# Mutating a nanobody against phosphopantetheine adenylyltransferase

The binder covers a patch of helices and loops on phosphopantetheine adenylyltransferase from Acidimicrobiia, where aromatic and aliphatic side chains lie among polar ones. All structures and binding outcomes here are computed, not measured.

Target sequence: MAVAFYPGSFDPFHLGHLDVVEQAVALFGDLVIGVMHNPDKPSGMFSPAERTDLVRQSVAHLGKQVCVEMYGGLTVAAASKIAASFIIKSARTGGDFEVEQQMAQTNHGATGIETVLLFSRPQHSFISSRYIRQFVDYTGEIVTPMVSSPVLKALIAKQDIAKQKLGAK

Starting nanobody: EVQLVESGGGQVETGGSLRLSCQASGSTLEILFVAWFRQRPGKEREFVATIVALGDRTTYGSSVKGRFTISRDNAKSTVYLQMNSLKPEDTAVYYCYAIFDGGDSWGQGTQVTVSS

Predicted complex (target, then binder):
Amino acid sequence: MAVAFYPGSFDPFHLGHLDVVEQAVALFGDLVIGVMHNPDKPSGMFSPAERTDLVRQSVAHLGKQVCVEMYGGLTVAAASKIAASFIIKSARTGGDFEVEQQMAQTNHGATGIETVLLFSRPQHSFISSRYIRQFVDYTGEIVTPMVSSPVLKALIAKQDIAKQKLGAK
Amino acid sequence: EVQLVESGGGQVETGGSLRLSCQASGSTLEILFVAWFRQRPGKEREFVATIVALGDRTTYGSSVKGRFTISRDNAKSTVYLQMNSLKPEDTAVYYCYAIFDGGDSWGQGTQVTVSS
Repeated sequence: MAVAFYPGSFDPFHLGHLDVVEQAVALFGDLVIGVMHNPDKPSGMFSPAERTDLVRQSVAHLGKQVCVEMYGGLTVAAASKIAASFIIKSARTGGDFEVEQQMAQTNHGATGIETVLLFSRPQHSFISSRYIRQFVDYTGEIVTPMVSSPVLKALIAKQDIAKQKLGAK
Repeated sequence: EVQLVESGGGQVETGGSLRLSCQASGSTLEILFVAWFRQRPGKEREFVATIVALGDRTTYGSSVKGRFTISRDNAKSTVYLQMNSLKPEDTAVYYCYAIFDGGDSWGQGTQVTVSS
């Protein structure tokens, strides 16, 4: 039985990511989602633990088919540790595709692990974690069409905390 | 680079209506996502409404829900903000922001003034 592995930073997880997760489960049955972090670098908007919890909440409707785990270090090391049959990645632009193609070829050469590239559906193609992070200073609610409810609540909470610190008397 | 041009601003009495337009120029790229923001005097820029072009999914800020309607016209590559039941508190500069295939852009803003 093949084990599919979907790695990403997921900072934050968004509906484009969820779209890929749902496609992967439909195509391959079971999926391990790897929340990847570099332990030598500062945390992003959410800590790795926060990201992992938000991903779990966002994919809860998929039940036992999806396992969410946190990994530090290289993607191929995590994939090898879980005996993944292949890695799932996605791309939104031609430039993203070129980067993912080069990484897939390098990973295969080093480890023999194949990469499957999936595309989010057109209605989610505009979504990126970068855009979501850029909007936090306005209101978290602008990103409502971009994220799951758990992630939206977490973004709003982060904005409220930041405003309290900036507005501290 | 794509330029967004807002139009339709102006003065209106309390209870009146205005329709703002946001149109892309300088490219044929499709608009994928549009947000309207506003900046009221002495306030930070705030979210008003969004539309995801594919599927026409919309979201509204709590202060405008039920009074404002965002829509688009595919044939004209234009997004509209219909503003009804206007209040003096709606006085602001209104900005259009859009995500295209290949990037994003802000408009220059259009003034809306609601008099008593």

Numbering is sequential along each chain, not by an antibody scheme. Mutations are always in the binder, and each mutant is compared with the current lead, initially the starting nanobody.

## F33V and Y97M

Predicted binding is weaker with F33V in CDR1 and Y97M in CDR3. Phe33 lies against the target's Phe126, Ile142 and Met146, and Tyr97 against its Phe135. Losing two rings may thin that packing, but the mutant cannot be placed reliably.

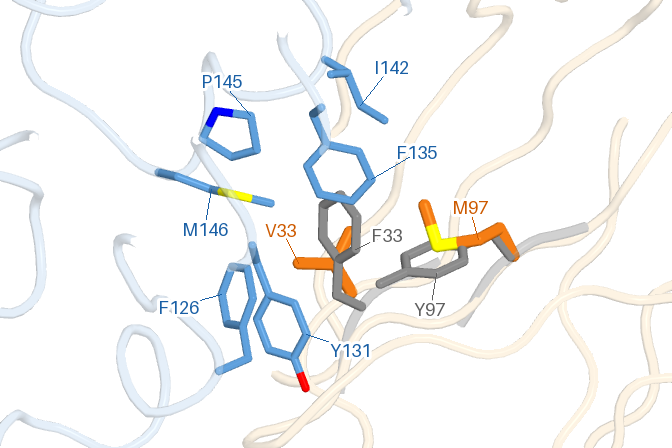
F33V and Y97M overlaid on the lead's pose near Phe126 and Phe135, with old side chains gray, new ones orange and target residues blue. The close-ups each come from a single predicted structure, whose polar contacts are dashed; only those that persist from model to model count as bonds in the text.

## A35D and L54I

A35D in CDR1 with L54I in CDR2 comes out behind in the prediction. Ala35 meets the target's Ile142, and Leu54 its Pro122 and Gln123. The new pose is uncertain, though a charge beside isoleucine is a plausible liability.

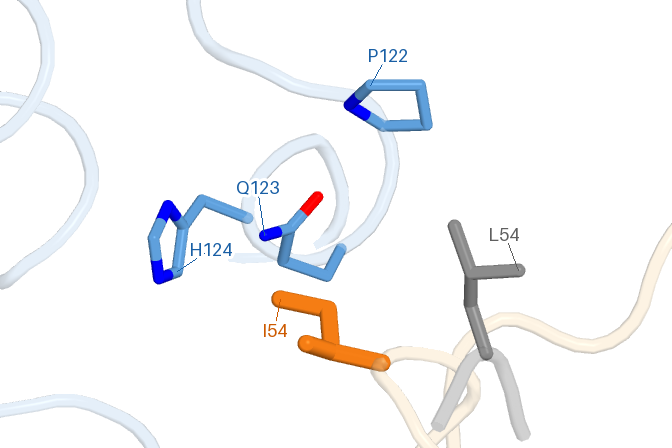
L54I overlaid on the lead's pose near Pro122 and Gln123.

## L54A and G55N

Computed binding goes up with L54A and G55N in CDR2, making this the current lead. Ala54 keeps leucine's contacts with the target's Pro122 and Gln123, while Asn55 grazes Gln123, where glycine had no steady contact. Binder Val52 also gains target Gln123, and Phe37 gains Phe135. The loop may settle better, through either mutation.

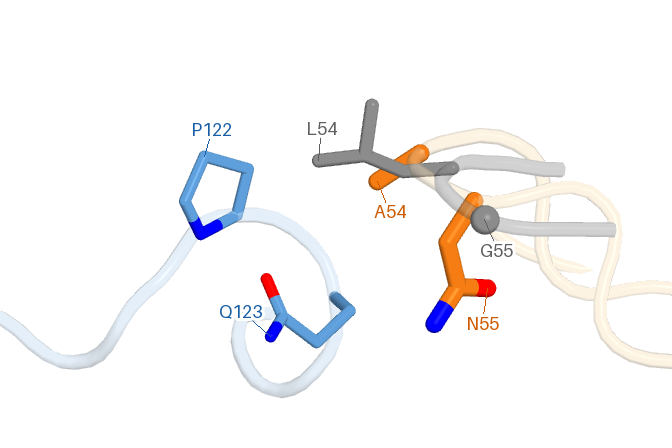
L54A and G55N beside Pro122 and Gln123.

## F33V

F33V alone makes predicted affinity fall sharply. The lead's Phe33 rests against target Phe126 and Met146, and no dependable pose emerges with valine. This short, branched side chain probably cannot span that hydrophobic surface.

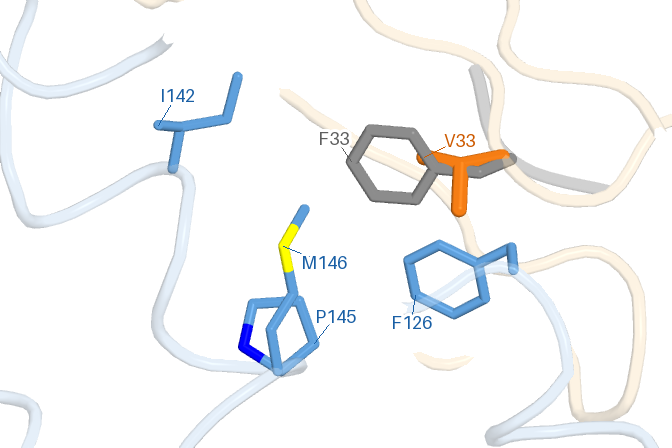
F33V overlaid on the lead's pose near Phe126 and Met146.

## V52Y and D104A

The calculation strongly disfavors V52Y in CDR2 with D104A in CDR3. Val52 sits among the target's Gln123, Phe126 and Pro145, and Asp104 against its Tyr131. Tyrosine may crowd the first site and alanine underfill the second, but the pose is unresolved.

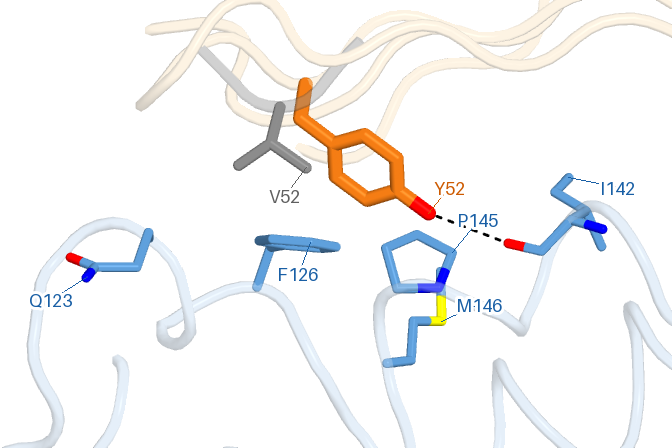
V52Y near Gln123, Phe126 and Pro145.

## L32P and Y97D

With L32P in CDR1 and Y97D, predicted binding is much weaker. Leu32 and Tyr97 cover target Phe126 and Phe135, respectively. The mutant's placement is unclear; proline could distort the loop, and aspartate is a poor partner for a phenyl ring.

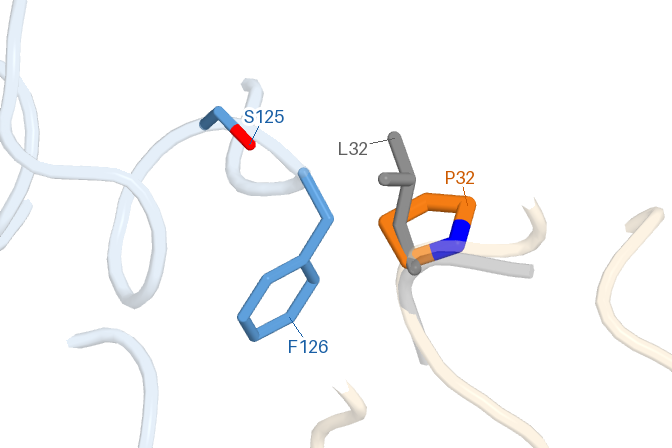
L32P overlaid on the lead's pose beside Ser125 and Phe126.

## V52A and T59G

V52A and T59G, both in CDR2, send computed binding far down. Ala52 keeps the target's Pro145 but loses Gln123 and Phe126. Gly59 still brushes target Glu141 and Thr144, dropping threonine's faint contact with Pro145. Other contacts are both gained and lost, but the uncovered Phe126 suggests alanine is too small.

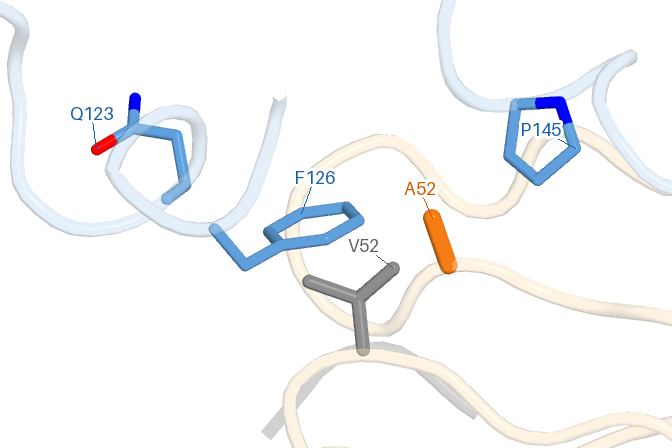
V52A near Gln123, Phe126 and Pro145.

## Y97G

Y97G comes out far behind in the prediction. It removes the ring lying against target Phe135 and leaves no trustworthy pose. Lost aromatic packing is a likely cause, although glycine may also loosen the base of CDR3.

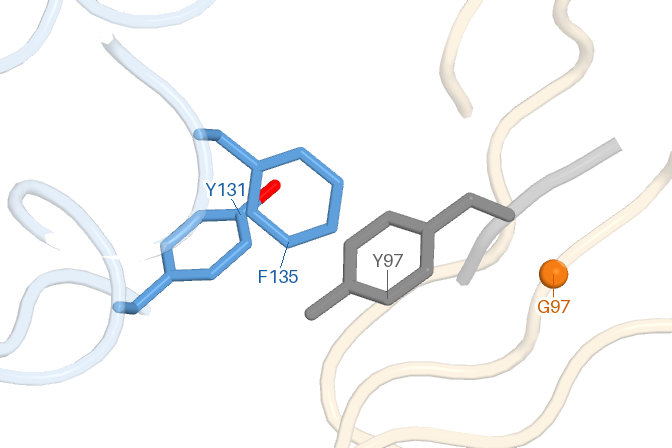
Y97G near Tyr131 and Phe135.

## G102D

Predicted affinity is about level with G102D in CDR3, so the lead stays. Glycine has no steady contact, and aspartate only skims target Thr93. Binder Val52 loses target Pro145, and Trp106 loses Tyr138. This peripheral position seems to tolerate a charge without profiting from it.

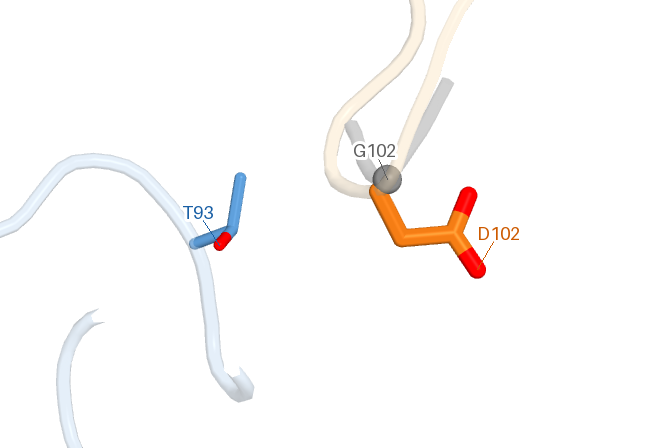
G102D beside Thr93.

## N55R

N55R is heavily disfavored by the calculation. Asn55 only grazes the target's Gln123, and the arginine mutant has no reliable placement. So light a contact does not explain so large a drop.

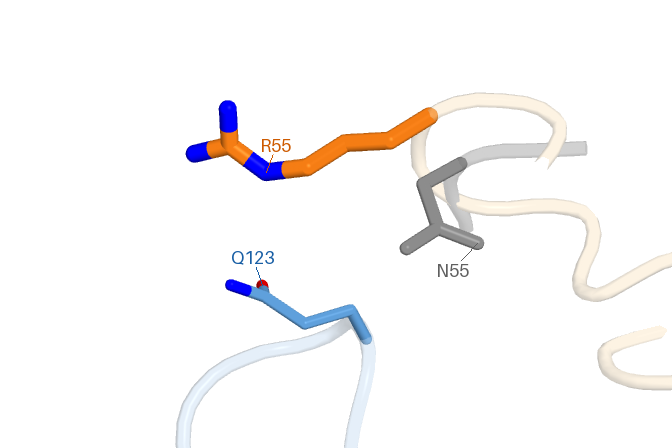
N55R near Gln123.

## I99W and G103Y

Computed binding drops steeply with I99W and G103Y in CDR3. Ile99 nestles against target Phe126 and Tyr131, and Gly103 lightly meets Tyr131. Two added rings may overfill this space, though the pose is too uncertain to tell.

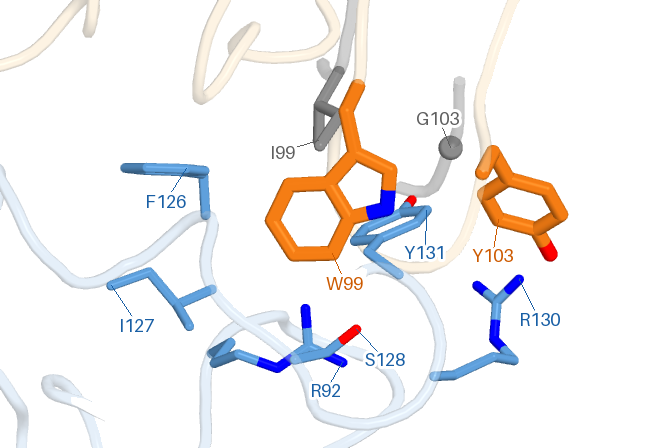
I99W and G103Y overlaid on the lead's pose near Phe126 and Tyr131.

## L32F and V52H

Pairing L32F with V52H gives far weaker predicted binding. Leu32 and Val52 both touch the target's Phe126. No convincing pose results, and rigid rings may fit around it less well than the aliphatic originals.

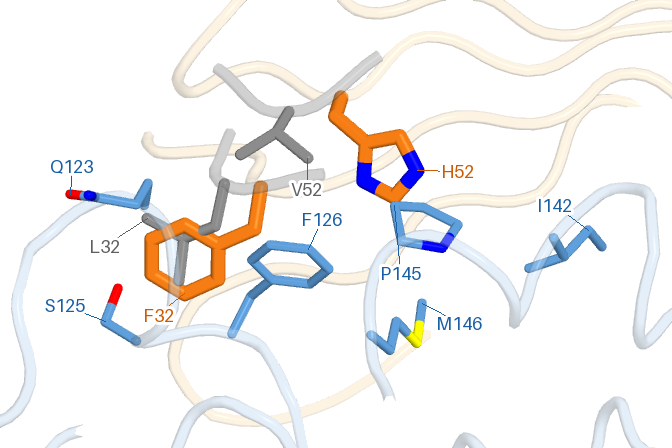
L32F and V52H near Gln123, Phe126 and Pro145.

## T50Y and I99V

Predicted affinity falls a long way with T50Y in CDR2 and I99V. Thr50 contacts target Ile142, while Ile99 bridges Phe126 and Tyr131. One side chain grows and the other shrinks, and without a settled pose their effects cannot be separated.

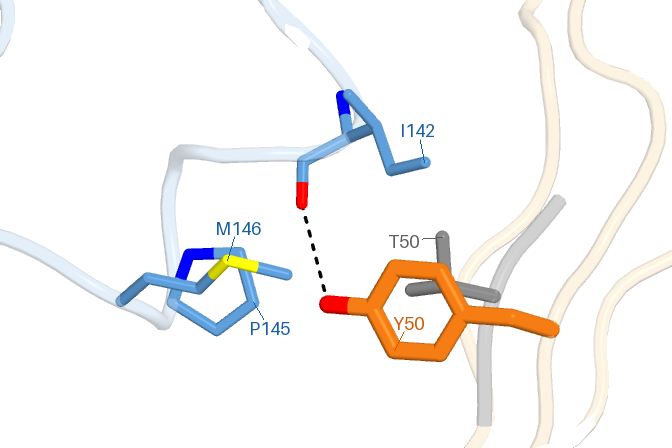
T50Y near Ile142, Pro145 and Met146.

## N55W and T59N

N55W plus T59N comes out behind in the prediction. Trp55 presses more fully on target Gln123 than asparagine does, but Asn59 keeps only a glancing contact with Glu141, losing Thr144 and Pro145. Binder Val52 also loses Pro145. Extra contact at the edge apparently fails to offset these losses.

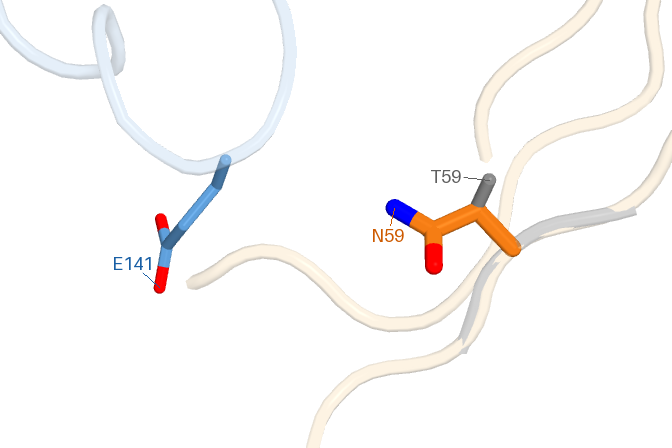
T59N beside Glu141, with the old binder overlaid on the new pose.

## A54R and I99M

The calculation strongly disfavors A54R with I99M. Ala54 fits against the target's Pro122 and Gln123, and Ile99 against its Phe126 and Tyr131. The new arrangement is undetermined; arginine may be too bulky, or flexible methionine may fill isoleucine's space poorly.

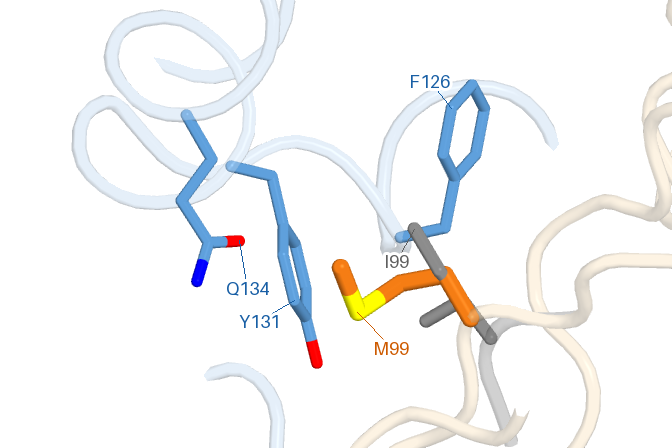
I99M overlaid on the lead's pose near Phe126 and Tyr131.

## T50I and I99T

With T50I and I99T, computed binding goes down sharply. Position 50, beside target Ile142, becomes more hydrophobic, while position 99 becomes smaller and polar. A hydroxyl may suit the target's Phe126 and Tyr131 rings poorly, but no firm pose supports this.

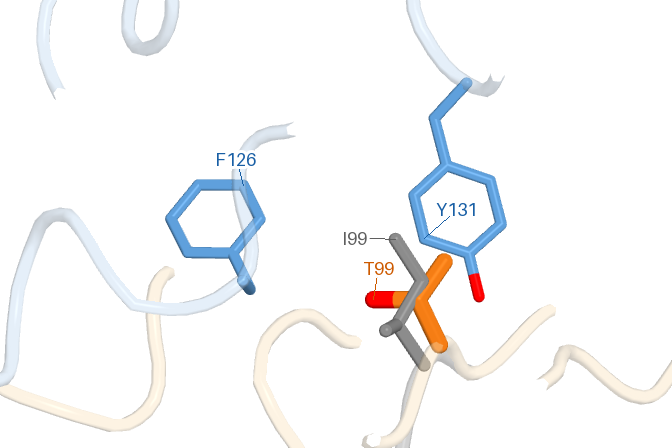
I99T overlaid on the lead's pose near Phe126 and Tyr131.

## T50Y and R57Q

Predicted binding is stronger with T50Y and R57Q in CDR2, and this becomes the current lead. Tyr50 keeps threonine's contact with target Ile142, hydrogen-bonds to its backbone and reaches Pro145 and Met146. Gln57, like arginine, just brushes Pro145. Among other shifts, binder Phe33 gains target Phe135 and Asp101 gains Thr93.

Tyrosine's reach and hydroxyl offer the likelier explanation, though R57Q may contribute. The earlier drop with T50Y and I99V now points toward I99V.

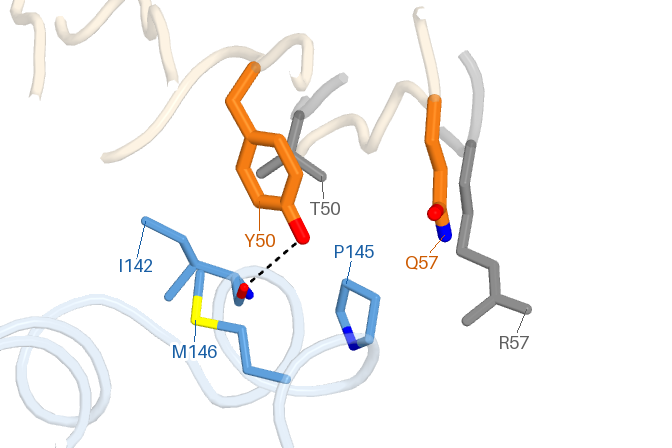
T50Y and R57Q near Ile142, Pro145 and Met146.

## F33W

Predicted affinity rises with F33W, which is carried forward. Trp33 meets the same target residues as phenylalanine: Phe126, Phe135 and Met146. Binder Asp104 gains a hydrogen bond to target Tyr131, while Tyr50 loses Pro145 and Asn55 loses Gln123. The broader ring probably fills this hydrophobic site better, consistent with the drop for valine.

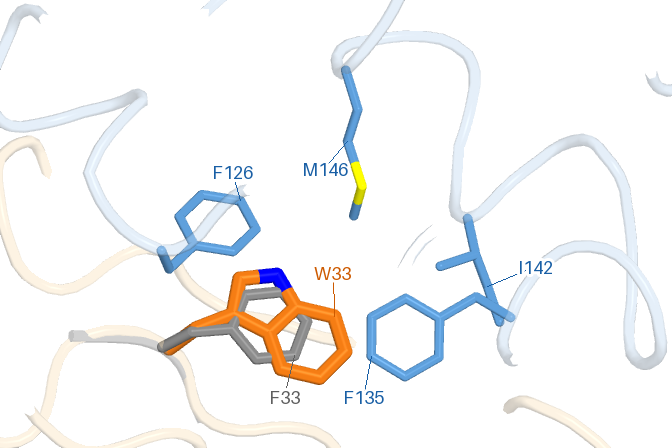
F33W among Phe126, Phe135 and Met146.

## What this target wants from a binder

The best design carries F33W, T50Y, L54A, G55N and R57Q. Its predicted binding is far stronger than the starting nanobody's, with moderate confidence in the modelled interface.

Final sequence: EVQLVESGGGQVETGGSLRLSCQASGSTLEILWVAWFRQRPGKEREFVAYIVAANDQTTYGSSVKGRFTISRDNAKSTVYLQMNSLKPEDTAVYYCYAIFDGGDSWGQGTQVTVSS

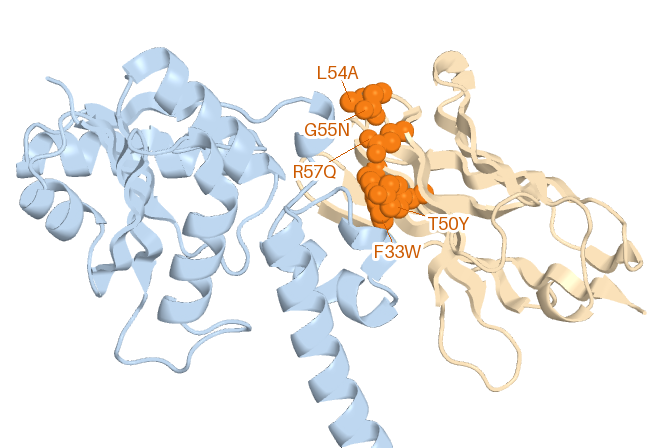
The final complex, with the target pale blue, the binder pale orange and side chains that differ from the start as orange spheres.

The predictions favor hydrophobic cover over the target's Phe126, Tyr131, Phe135, Ile142 and Met146. Single mutations give the clearest evidence: a large aromatic at binder position 33, preferably tryptophan, and a retained ring at 97.

Paired mutations, less conclusively, favor Tyr50 for its backbone hydrogen bond, Ala54 with Asn55 near target Gln123, and keeping aliphatic Leu32, Val52 and Ile99 around Phe126. Every mutant altering those three fares much worse in the prediction. Binder Asp104 supplies a polar partner for Tyr131, and the unmutated framework residues Phe37, Arg45 and Phe47 together cover target Tyr138, Thr139 and Ile142.

The calculations argue against shrinking the central aromatics, resizing Val52 or Ile99, placing charges against hydrophobic target side chains, and putting arginine at 55.